# Mutating an antibody Fv against a substrate binding domain-containing protein

Target, a substrate binding domain-containing protein from Pseudomonadota: FCPVDVAIRYGLNQDANYIALPLAEWNRRVLVASPDYLARHGRPLTPDALQQHACLLYMQHSRVYDKWQLGNRTVQVRGPLVSDDADVIRRLAIQGEGIVYKSWLDVSANIAAGELEIVLPELIGEPTPLALVCPHRKQLTPAVTQLHL

Starting Fv, numbered sequentially along each chain: VH: DVQLQESGPSLVKPSQTLSLTCSVTGDSITYKAWSWIRKFPGNRLEYMGYVLSEGFLAYNPSLKSRISITRDTSKNQYYLDLNSVTTEDTATYYCANSGSKYWGQGTLVTVSA VL: DIVLTQSPATLSVTPGNSVSLSCRASQSVEGKIHWYQQKSHESPRLLIKAASTLESGIPSRFSGSGSGTDFTLSINSVETEDFGMYFCQQTLEPHFTFGGGTKLEIK

Predicted starting complex, target first:
């Protein structure tokens, strides 16, 4: 068994200090909400309709991510909750508390399990490419390479 | 209500590709993930994978090199291709919606020379 | 992979009696377990989602409980229509593993 130091990061294409192996360059943010939420509040049919919905917002380093890029538009959204814990945001969406705008990879299992549905699927969300990041070349072991595959 | 129906061959020879179609009525396939699941002789169920759209899919790792799940939203259909089959792929194949509330009838596919 | 172990493999019961079926996961699946019934020549039927939520249209004699690794499907006062196979499925991690099933049969 060889120890490996790896990280899974979004948006690290500019960092020269890492070896980055692409995992999902096609990954994008998607709008999702639970079937229960949509049954109670209706499904938004346009980006502007999001302003009349509960949008659950992520915050990092005191920056609130309340401007959601959808296709060629950016919509400023509002909602009852801001959290710096992305997992809390996802779990609250599953519980029917609102609409979230998250990486496909973060919510794909929930979509497949029927806990969340995509909203406005015709609008392509913000790119969020995913990479496996290794601090040093010598840490590219067969195990790390297998994770990439 | 949502209805799913599998169609395709019931007999496939070893080393060939198994190709099945799932036709969906009562819901658009555009907004949700759609799955293939199979049941082996002896009542063992295996989740094969799902598709939402091109690039948004996941496959059972045991099938990853052999499986392809695709869709055609204009026909409201999605498809299973399983390459290089062996007799161990003999099973009843089901299509199912996300959350696995609605299932097709299932189609028995036998892999035999 | 998350392995789900169902026990017993076969359970013989007289109609009117109550039974409990076990599903044990090899690691925590939180509460993300679905339960299915499959009768002869039918497709699987979703009974319970998320460990304890009864699917609409399922009789109230069915209930689910458990969290983490140990889950139970209970049938209060088994009816003749309840005989068949029962499967659990974890829905935490993709490829959503199924248990091996419990056959419920008439005693």
């Amino acid at each position: 068994f060889c120890p490996v130091d790896v990280a899974i990061r979004y948006g690290l294409n500019q960092d020269a200090n890492y070896i980055a192996l692409p995992l999902a360059e096609w990954n994008r943010r998607v709008l999702v909400a639970s079937p229960d939420y949509l049954a109670r509040h209706g499904r938004p049919l346009t980006p502007d309709a999001l302003q009349q919905h509960a949008c659950l917002l992520y915050m990092q380093h005191s920056r609130v991510y309340d401007k959601w890029q959808l296709g060629n538009r950016t919509v400023q959204v509002r909602g009852p909750l801001v959290s710096d814990d992305a997992d809390v945001i996802r779990r609250l969406a599953i519980q029917g508390e609102g609409i979230v705008y998250k990486s496909w990879l973060d919510v794909s299992a929930n979509i497949a399990a029927g806990e969340l549905e995509i909203v406005l699927p015709e609008l392509i969300g913000e790119p969020t490419p995913l990479a496996l990041v290794c601090p040093h070349r010598k840490q590219l072991t067969p195990a790390v390479t297998q994770l990439h595959l | 209500d949502v209805q799913l129906q599998e169609s395709g061959p019931s007999l496939v020879k070893p080393s060939q590709t198994l190709s099945l179609t799932c036709s969906v009525t009562g819901d658009s396939i555009t907004y949700k993930a759609w799955s293939w699941i199979r049941k082996f002789p002896g009542n063992r169920l295996e989740y094969m994978g799902y598709v939402l759209s091109e690039g948004f899919l996941a496959y059972n790792p045991s099938l990853k090199s052999r499986i392809s799940i695709t869709r055609d939203t204009s026909k409201n259909q999605y498809y299973l291709d399983l390459n290089s089959v062996t007799t161990e792929d003999t099973a009843t194949y089901y299509c199912a919606n996300s959350g696995s509330k609605y299932w097709g009838q299932g189609t028995l596919v036998t892999v035999s020379a | 992979d998350i392995v789900l172990t169902q026990s017993p493999a076969t359970l013989s019961v007289t109609p009117g009696n109550s039974v409990s079926l076990s599903c044990r996961a090899s690691q925590s699946v939180e509460g993300k377990i679905h339960w299915y019934q499959q009768k002869s020549h039918e497709s699987p039927r979703l009974l319970i989602k998320a460990a304890s939520t009864l699917e609409s249209g399922i009789p109230s004699r069915f209930s689910g409980s458990g969290s983490g690794t140990d889950f139970t499907l209970s049938i209060n006062s088994v009816e003749t229509e309840d005989f068949g196979m029962y499967f659990c499925q974890q829905t935490l991690e993709p490829h959503f593993t199924f248990g091996g099933g419990t056959k419920l049969e008439i005693k």

All structures and effects below are model predictions, untested by experiment.

## Heavy-chain G55A and F56Y

Problem: Heavy-chain Gly55 grazes target Trp26, and heavy-chain Phe56 rests against target Trp104. What do G55A and F56Y do together?

Solution: They are predicted to weaken binding, so the parent sequence stays. The mutant cannot be placed reliably on the target, leaving no contacts to show whether the added methyl or hydroxyl is responsible.

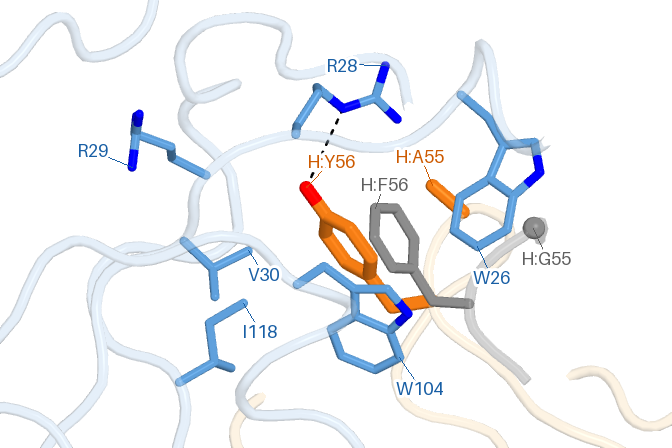
Heavy-chain G55A and F56Y near target Trp26 and Trp104, with old side chains gray, new ones orange and target residues blue. Throughout, dashed lines are the polar contacts of just the one model drawn; the description keeps to bonds found in a majority of the models.

## Heavy-chain F56L and light-chain L92P

Problem: Heavy-chain Phe56 lies against target Trp104, while light-chain Leu92 brushes target Ala109. How does a mutant with F56L and L92P fare?

Solution: Predicted affinity is higher, and both mutations enter the parent sequence. Heavy-chain Leu56 keeps target Trp104 and adds Arg28, while light-chain Pro92 remains peripheral. Leucine may fit here better than a rigid ring, though proline could also help by stiffening its loop.

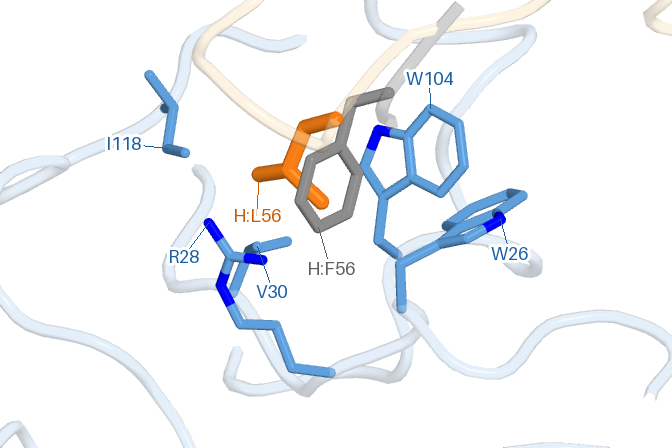
Heavy-chain F56L beside target Arg28 and Trp104.

## Heavy-chain L57V

Problem: Heavy-chain Leu57 only skims target Trp26 and Trp104. Does shortening it with L57V matter?

Solution: The mutant is predicted to bind worse and is dropped. Valine still skims target Trp104 but loses Trp26, and heavy-chain Ala33 gains contact with target Ala112. These small shifts do not clearly explain the result.

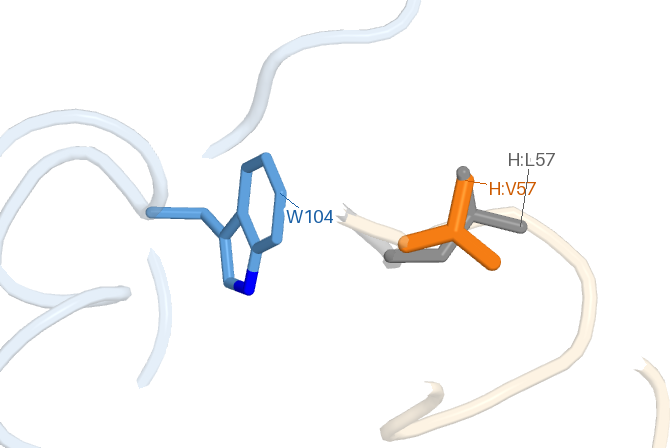
Heavy-chain L57V near target Trp104.

## Heavy-chain A58D with light-chain G31S and H95P

Problem: Heavy-chain Ala58 grazes target Trp104, while light-chain Gly31 and His95 make no lasting contact. What follows from A58D, G31S and H95P?

Solution: The combination is predicted to be neutral, and the parent sequence stands. Heavy-chain Leu52 gains contact with target Trp104, but none of the new residues steadily engages the target, which probably explains the tolerance.

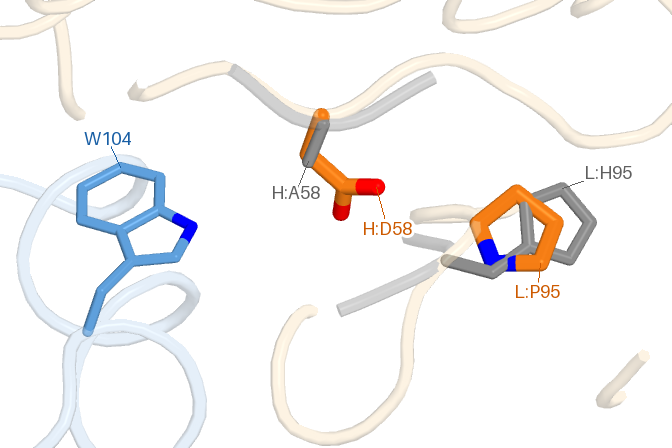
Heavy-chain A58D and light-chain H95P, with target Trp104.

## Heavy-chain L57F and light-chain T91L

Problem: Heavy-chain Leu57 lightly touches target Trp26 and Trp104, as light-chain Thr91 does target Ala109 and Ala113. What does the added bulk of L57F and T91L do?

Solution: Predicted affinity is lower, so neither is kept. Both positions retain their faint contacts, but heavy-chain Tyr50 loses its packing against target Ser108, and heavy-chain Leu56 leaves target Arg28. The larger side chains may displace their neighbours without adding useful surface.

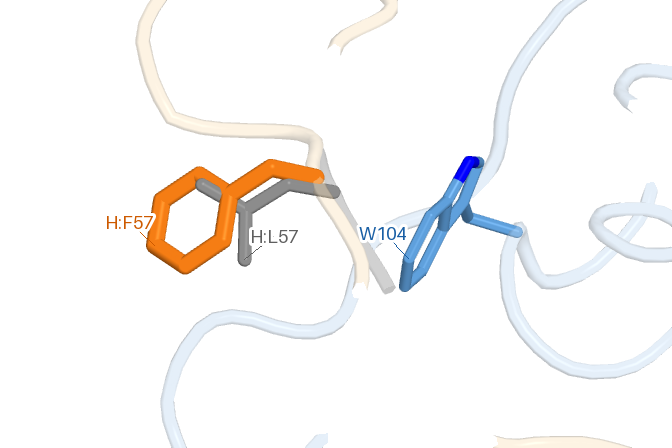
Heavy-chain L57F near target Trp104.

## Light-chain F96I

Problem: Light-chain Phe96 covers Ala109 and Ala112 on a target helix. What happens when F96I replaces its ring with a branched hydrophobic group?

Solution: The mutation is predicted to be strongly deleterious and is discarded. No dependable binding pose emerges. Alanines protrude very little, so covering them plausibly takes the reach and breadth of a ring.

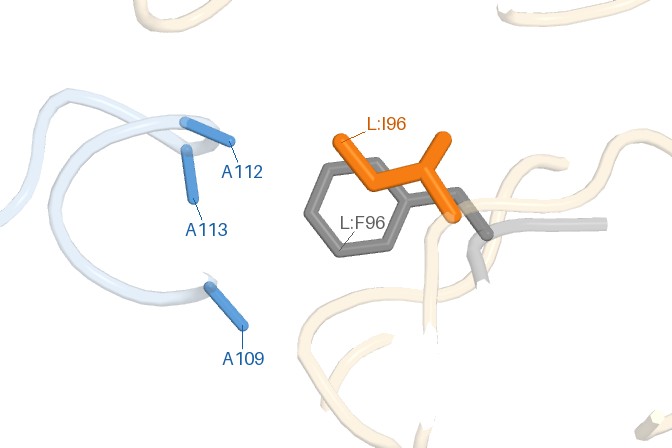
Light-chain F96I with target Ala109, Ala112 and Ala113.

## Light-chain P94L

Problem: Light-chain Pro94 sits against target Ala109. How does P94L affect binding?

Solution: It is predicted to strengthen binding greatly and joins the parent sequence. Leucine contacts target Ser108 as well as Ala109. Heavy-chain Tyr50 gains a hydrogen bond to target Ser108, and light-chain Phe96 reaches target Ala113. The longer nonpolar side chain probably fills space beside these small residues and seats the helix more snugly.

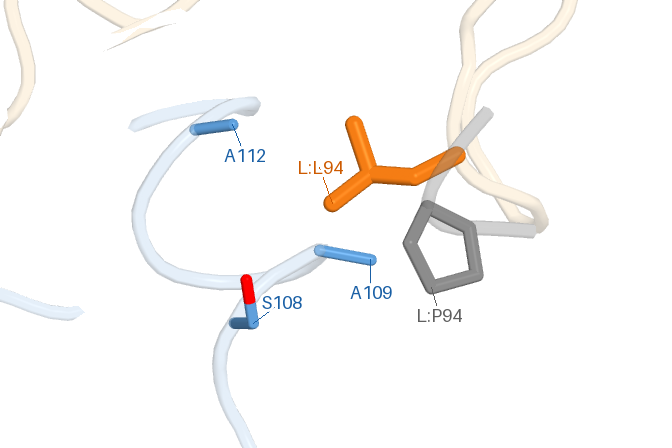
Light-chain P94L with target Ser108, Ala109 and Ala112.

## Heavy-chain G99P with light-chain T91V and P92W

Problem: Heavy-chain Gly99 forms a backbone-to-backbone hydrogen bond with target Ala112. Light-chain Thr91 brushes target Ala109 and Ala113, and light-chain Pro92 brushes the former. What comes of G99P, T91V and P92W?

Solution: This mutant is predicted to bind worse and is set aside. The backbone bond disappears, and the new residues make only glancing contacts. Proline's lack of an amide hydrogen is a likely cause, although the light-chain mutations may contribute.

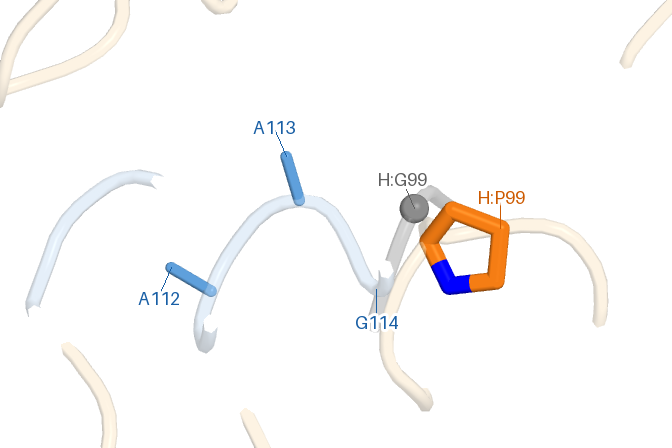
Heavy-chain G99P beside target Ala112, Ala113 and Gly114.

## Heavy-chain T30L and A58D

Problem: Heavy-chain Thr30 skims target Ile118 and Pro121, and heavy-chain Ala58 skims target Trp104 and Ser108. What is the effect of T30L with A58D?

Solution: The pair is predicted to be beneficial, and both are carried forward. Contacts at both positions remain light and explain little. Because A58D appeared earlier in a neutral mutant, leucine near nonpolar target Pro121 is the more tempting explanation, but neither mutation is tested alone.

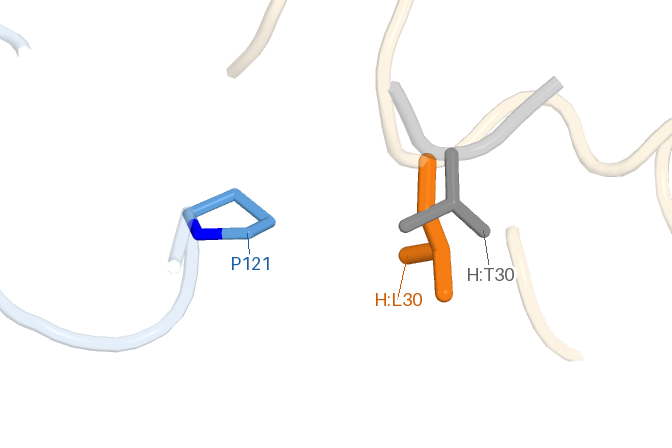
Heavy-chain T30L near target Pro121.

## Heavy-chain K32H, Y50V and G55D

Problem: Heavy-chain Lys32 forms a salt bridge with target Glu117. Heavy-chain Tyr50 hydrogen-bonds to target Trp104 and Ser108 and touches Ala112, while heavy-chain Gly55 grazes target Trp26. How do K32H, Y50V and G55D fare?

Solution: Predicted affinity is higher, and this mutant becomes the parent sequence. The salt bridge and tyrosine's hydrogen bonds vanish, though histidine still meets target Glu117, valine meets Ala112 and aspartate grazes Trp26. Heavy-chain Leu30 now lies against target Pro121 and Glu122, and heavy-chain Leu52 against target Trp104. Closer packing may outweigh the lost polar bonds, but no single mutation can take the credit.

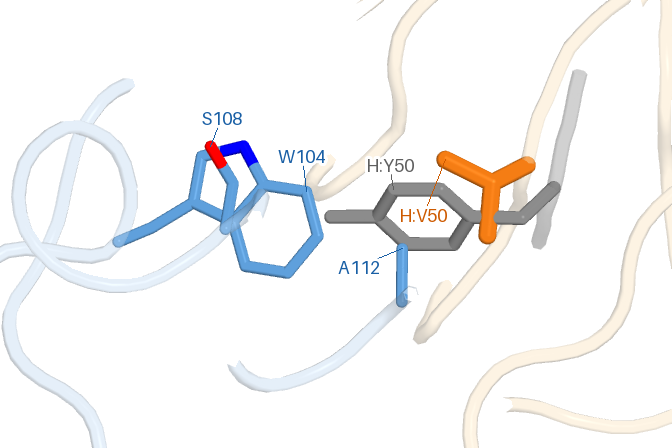
Heavy-chain Y50V with target Trp104, Ser108 and Ala112.

## Heavy-chain Y31D and L52E

Problem: Heavy-chain Tyr31 leans on target Arg43 and Pro121, and heavy-chain Leu52 nestles among target Trp104, Ile111 and Ile118. What do the acidic mutations Y31D and L52E do?

Solution: They are predicted to weaken binding severely and are rejected. The mutant has no trustworthy pose. Burying glutamate in a hydrophobic patch is probably costly, and losing the tyrosine ring may add to the cost.

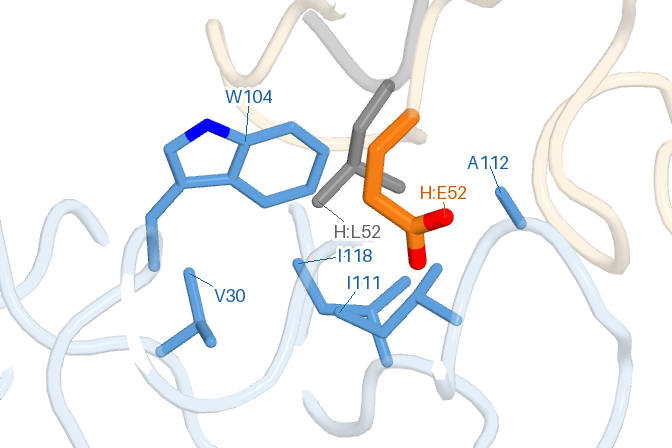
Heavy-chain L52E laid onto the parent sequence's pose, near target Trp104, Ile111 and Ile118.

## Heavy-chain L52P, D55L and L56D

Problem: Heavy-chain Leu52 occupies that same patch, heavy-chain Asp55 grazes target Trp26, and heavy-chain Leu56 contacts target Arg28 and Trp104. What results from L52P, D55L and L56D?

Solution: Predicted affinity is lower, so the parent sequence is retained. Heavy-chain Leu55 gains packing against target Trp26, but proline keeps only target Trp104, and heavy-chain Asp56 makes no stable contact. The gain at the edge apparently cannot replace the hydrophobic contacts given up.

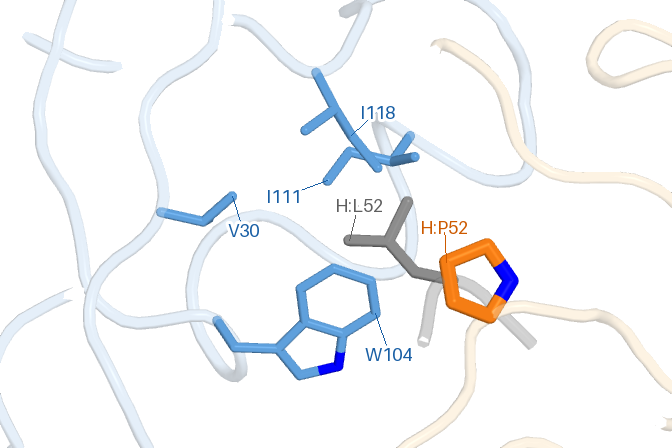
Heavy-chain L52P with target Trp104, Ile111 and Ile118.

## Heavy-chain G99L

Problem: Heavy-chain Gly99 hydrogen-bonds to the backbone of target Ala112. What happens when G99L gives it a side chain?

Solution: The mutation is predicted to be deleterious and is not adopted. Leucine rests against target Ala113, and the backbone bond moves to that residue. Glycine probably permits a close approach or loop shape that leucine, like proline earlier, cannot match.

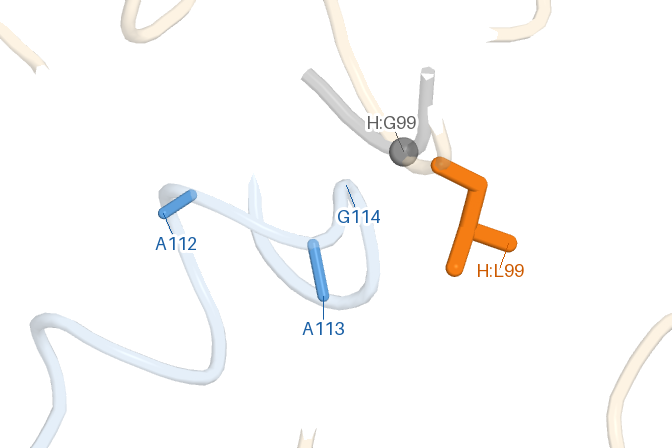
Heavy-chain G99L beside target Ala112, Ala113 and Gly114.

## Heavy-chain H32K and S98A

Problem: Heavy-chain His32 contacts target Glu117, and heavy-chain Ser98 skims target Ile111 through Gly114. How does the reversion H32K fare alongside S98A?

Solution: The mutant is predicted to bind worse, leaving the parent sequence in place. The salt bridge to target Glu117 returns and alanine keeps serine's light contacts, but heavy-chain Leu30 loses target Glu122. The bridge may scarcely repay the cost of shedding water, or the serine hydroxyl may support its loop.

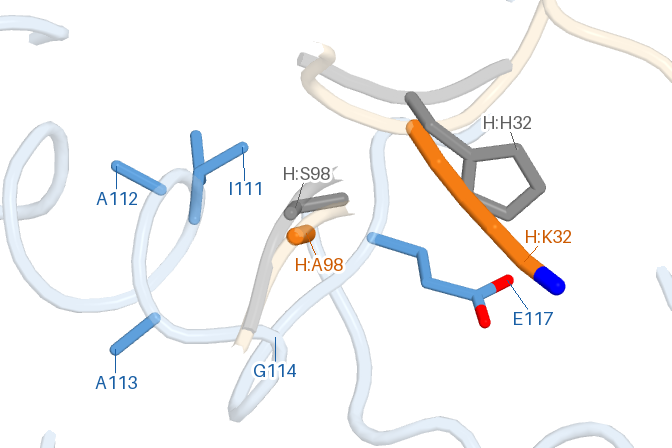
Heavy-chain H32K and S98A with target Ile111 through Gly114 and Glu117.

## Heavy-chain S53T and light-chain F96Y

Problem: Heavy-chain Ser53 hydrogen-bonds to target Arg28, and light-chain Phe96 covers target Ala109, Ala112 and Ala113. S53T adds a methyl and F96Y a hydroxyl. What is the result?

Solution: Predicted affinity is much lower, and both are dropped. Threonine loses the hydrogen bond, tyrosine loses target Ala113, and light-chain Leu94 slips off target Ser108. A hydroxyl probably suits the alanine surface poorly, echoing this position's sensitivity to F96I, though S53T may share the blame.

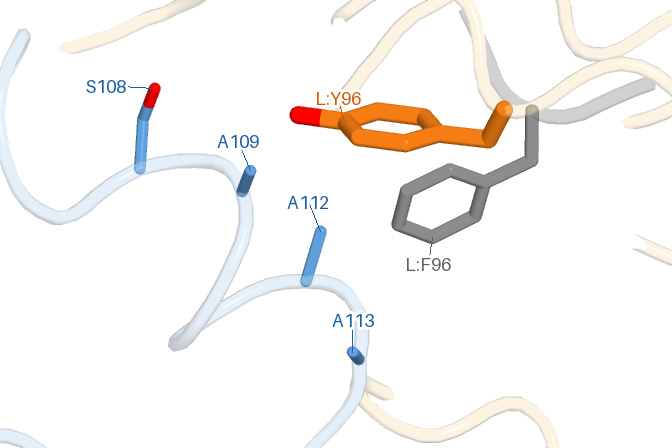
Light-chain F96Y with target Ser108, Ala109, Ala112 and Ala113.

## Heavy-chain L56I and L57K

Problem: Heavy-chain Leu56 lies against target Arg28 and Trp104, and heavy-chain Leu57 brushes the latter. What do L56I and L57K change?

Solution: Predicted binding is about the same, so neither is kept. Isoleucine holds target Trp104 and trades Arg28 for Trp26, while lysine makes no persistent contact. Preserving a hydrophobic side chain at heavy-chain position 56 probably suffices here.

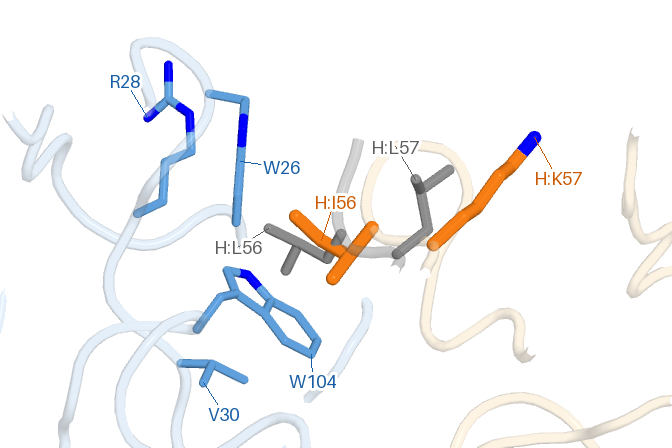
Heavy-chain L56I and L57K near target Trp26, Arg28 and Trp104.

## Heavy-chain L30R

Problem: Heavy-chain Leu30 touches target Pro121 and Glu122. What does the positive charge of L30R bring?

Solution: The mutation is predicted to be neutral, and leucine stays. Arginine contacts target Pro121 but forms no salt bridge with Glu122. Its aliphatic stem may simply stand in for leucine.

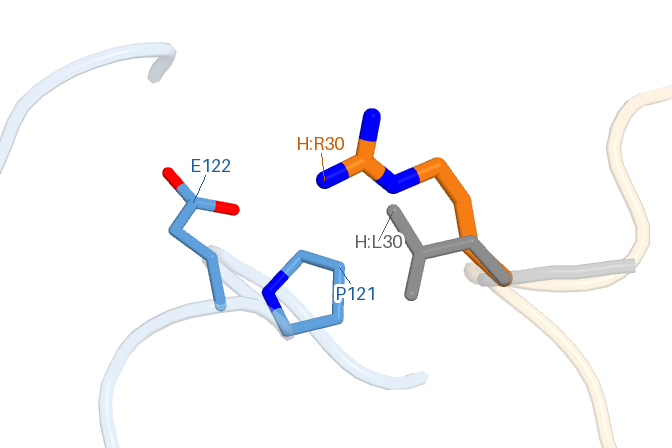
Heavy-chain L30R near target Pro121 and Glu122.

## The resulting design

The best design carries heavy-chain T30L, K32H, Y50V, G55D, F56L and A58D with light-chain L92P and P94L. It is predicted to bind far better than the starting Fv, with a confidently modelled interface.

Final sequence: VH: DVQLQESGPSLVKPSQTLSLTCSVTGDSILYHAWSWIRKFPGNRLEYMGVVLSEDLLDYNPSLKSRISITRDTSKNQYYLDLNSVTTEDTATYYCANSGSKYWGQGTLVTVSA VL: DIVLTQSPATLSVTPGNSVSLSCRASQSVEGKIHWYQQKSHESPRLLIKAASTLESGIPSRFSGSGSGTDFTLSINSVETEDFGMYFCQQTPELHFTFGGGTKLEIK

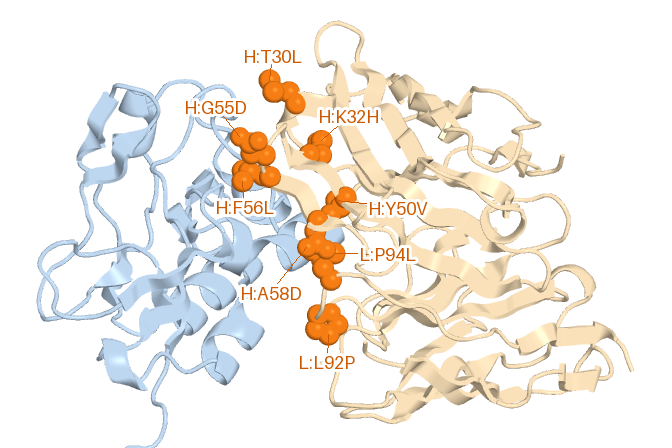
The final complex, with the target pale blue, the binder pale orange and side chains that differ from the start as orange spheres.

## What this target wants from a binder

The predictions favor close, nonpolar coverage of the target helix from Ser108 to Ala113. Light-chain Leu94 gives the clearest single gain, light-chain Phe96 supplies a broad ring, and heavy-chain Gly99 bonds to the helix backbone.

They also favor aliphatic side chains around target Trp104: heavy-chain Leu52, which reaches target Ile111 and Ile118 too, and leucine or isoleucine at heavy-chain position 56. Around this core, heavy-chain Ser53 hydrogen-bonds to target Arg28, heavy-chain Leu30 and Tyr31 cover target Pro121, and heavy-chain His32 meets target Glu117 without needing a salt bridge.

The predictions argue against isoleucine at light-chain position 96, bulk at heavy-chain position 99 and valine at heavy-chain position 57. Less directly, combined mutants warn against tyrosine at light-chain position 96 and acidic residues at heavy-chain positions 31, 52 and 56.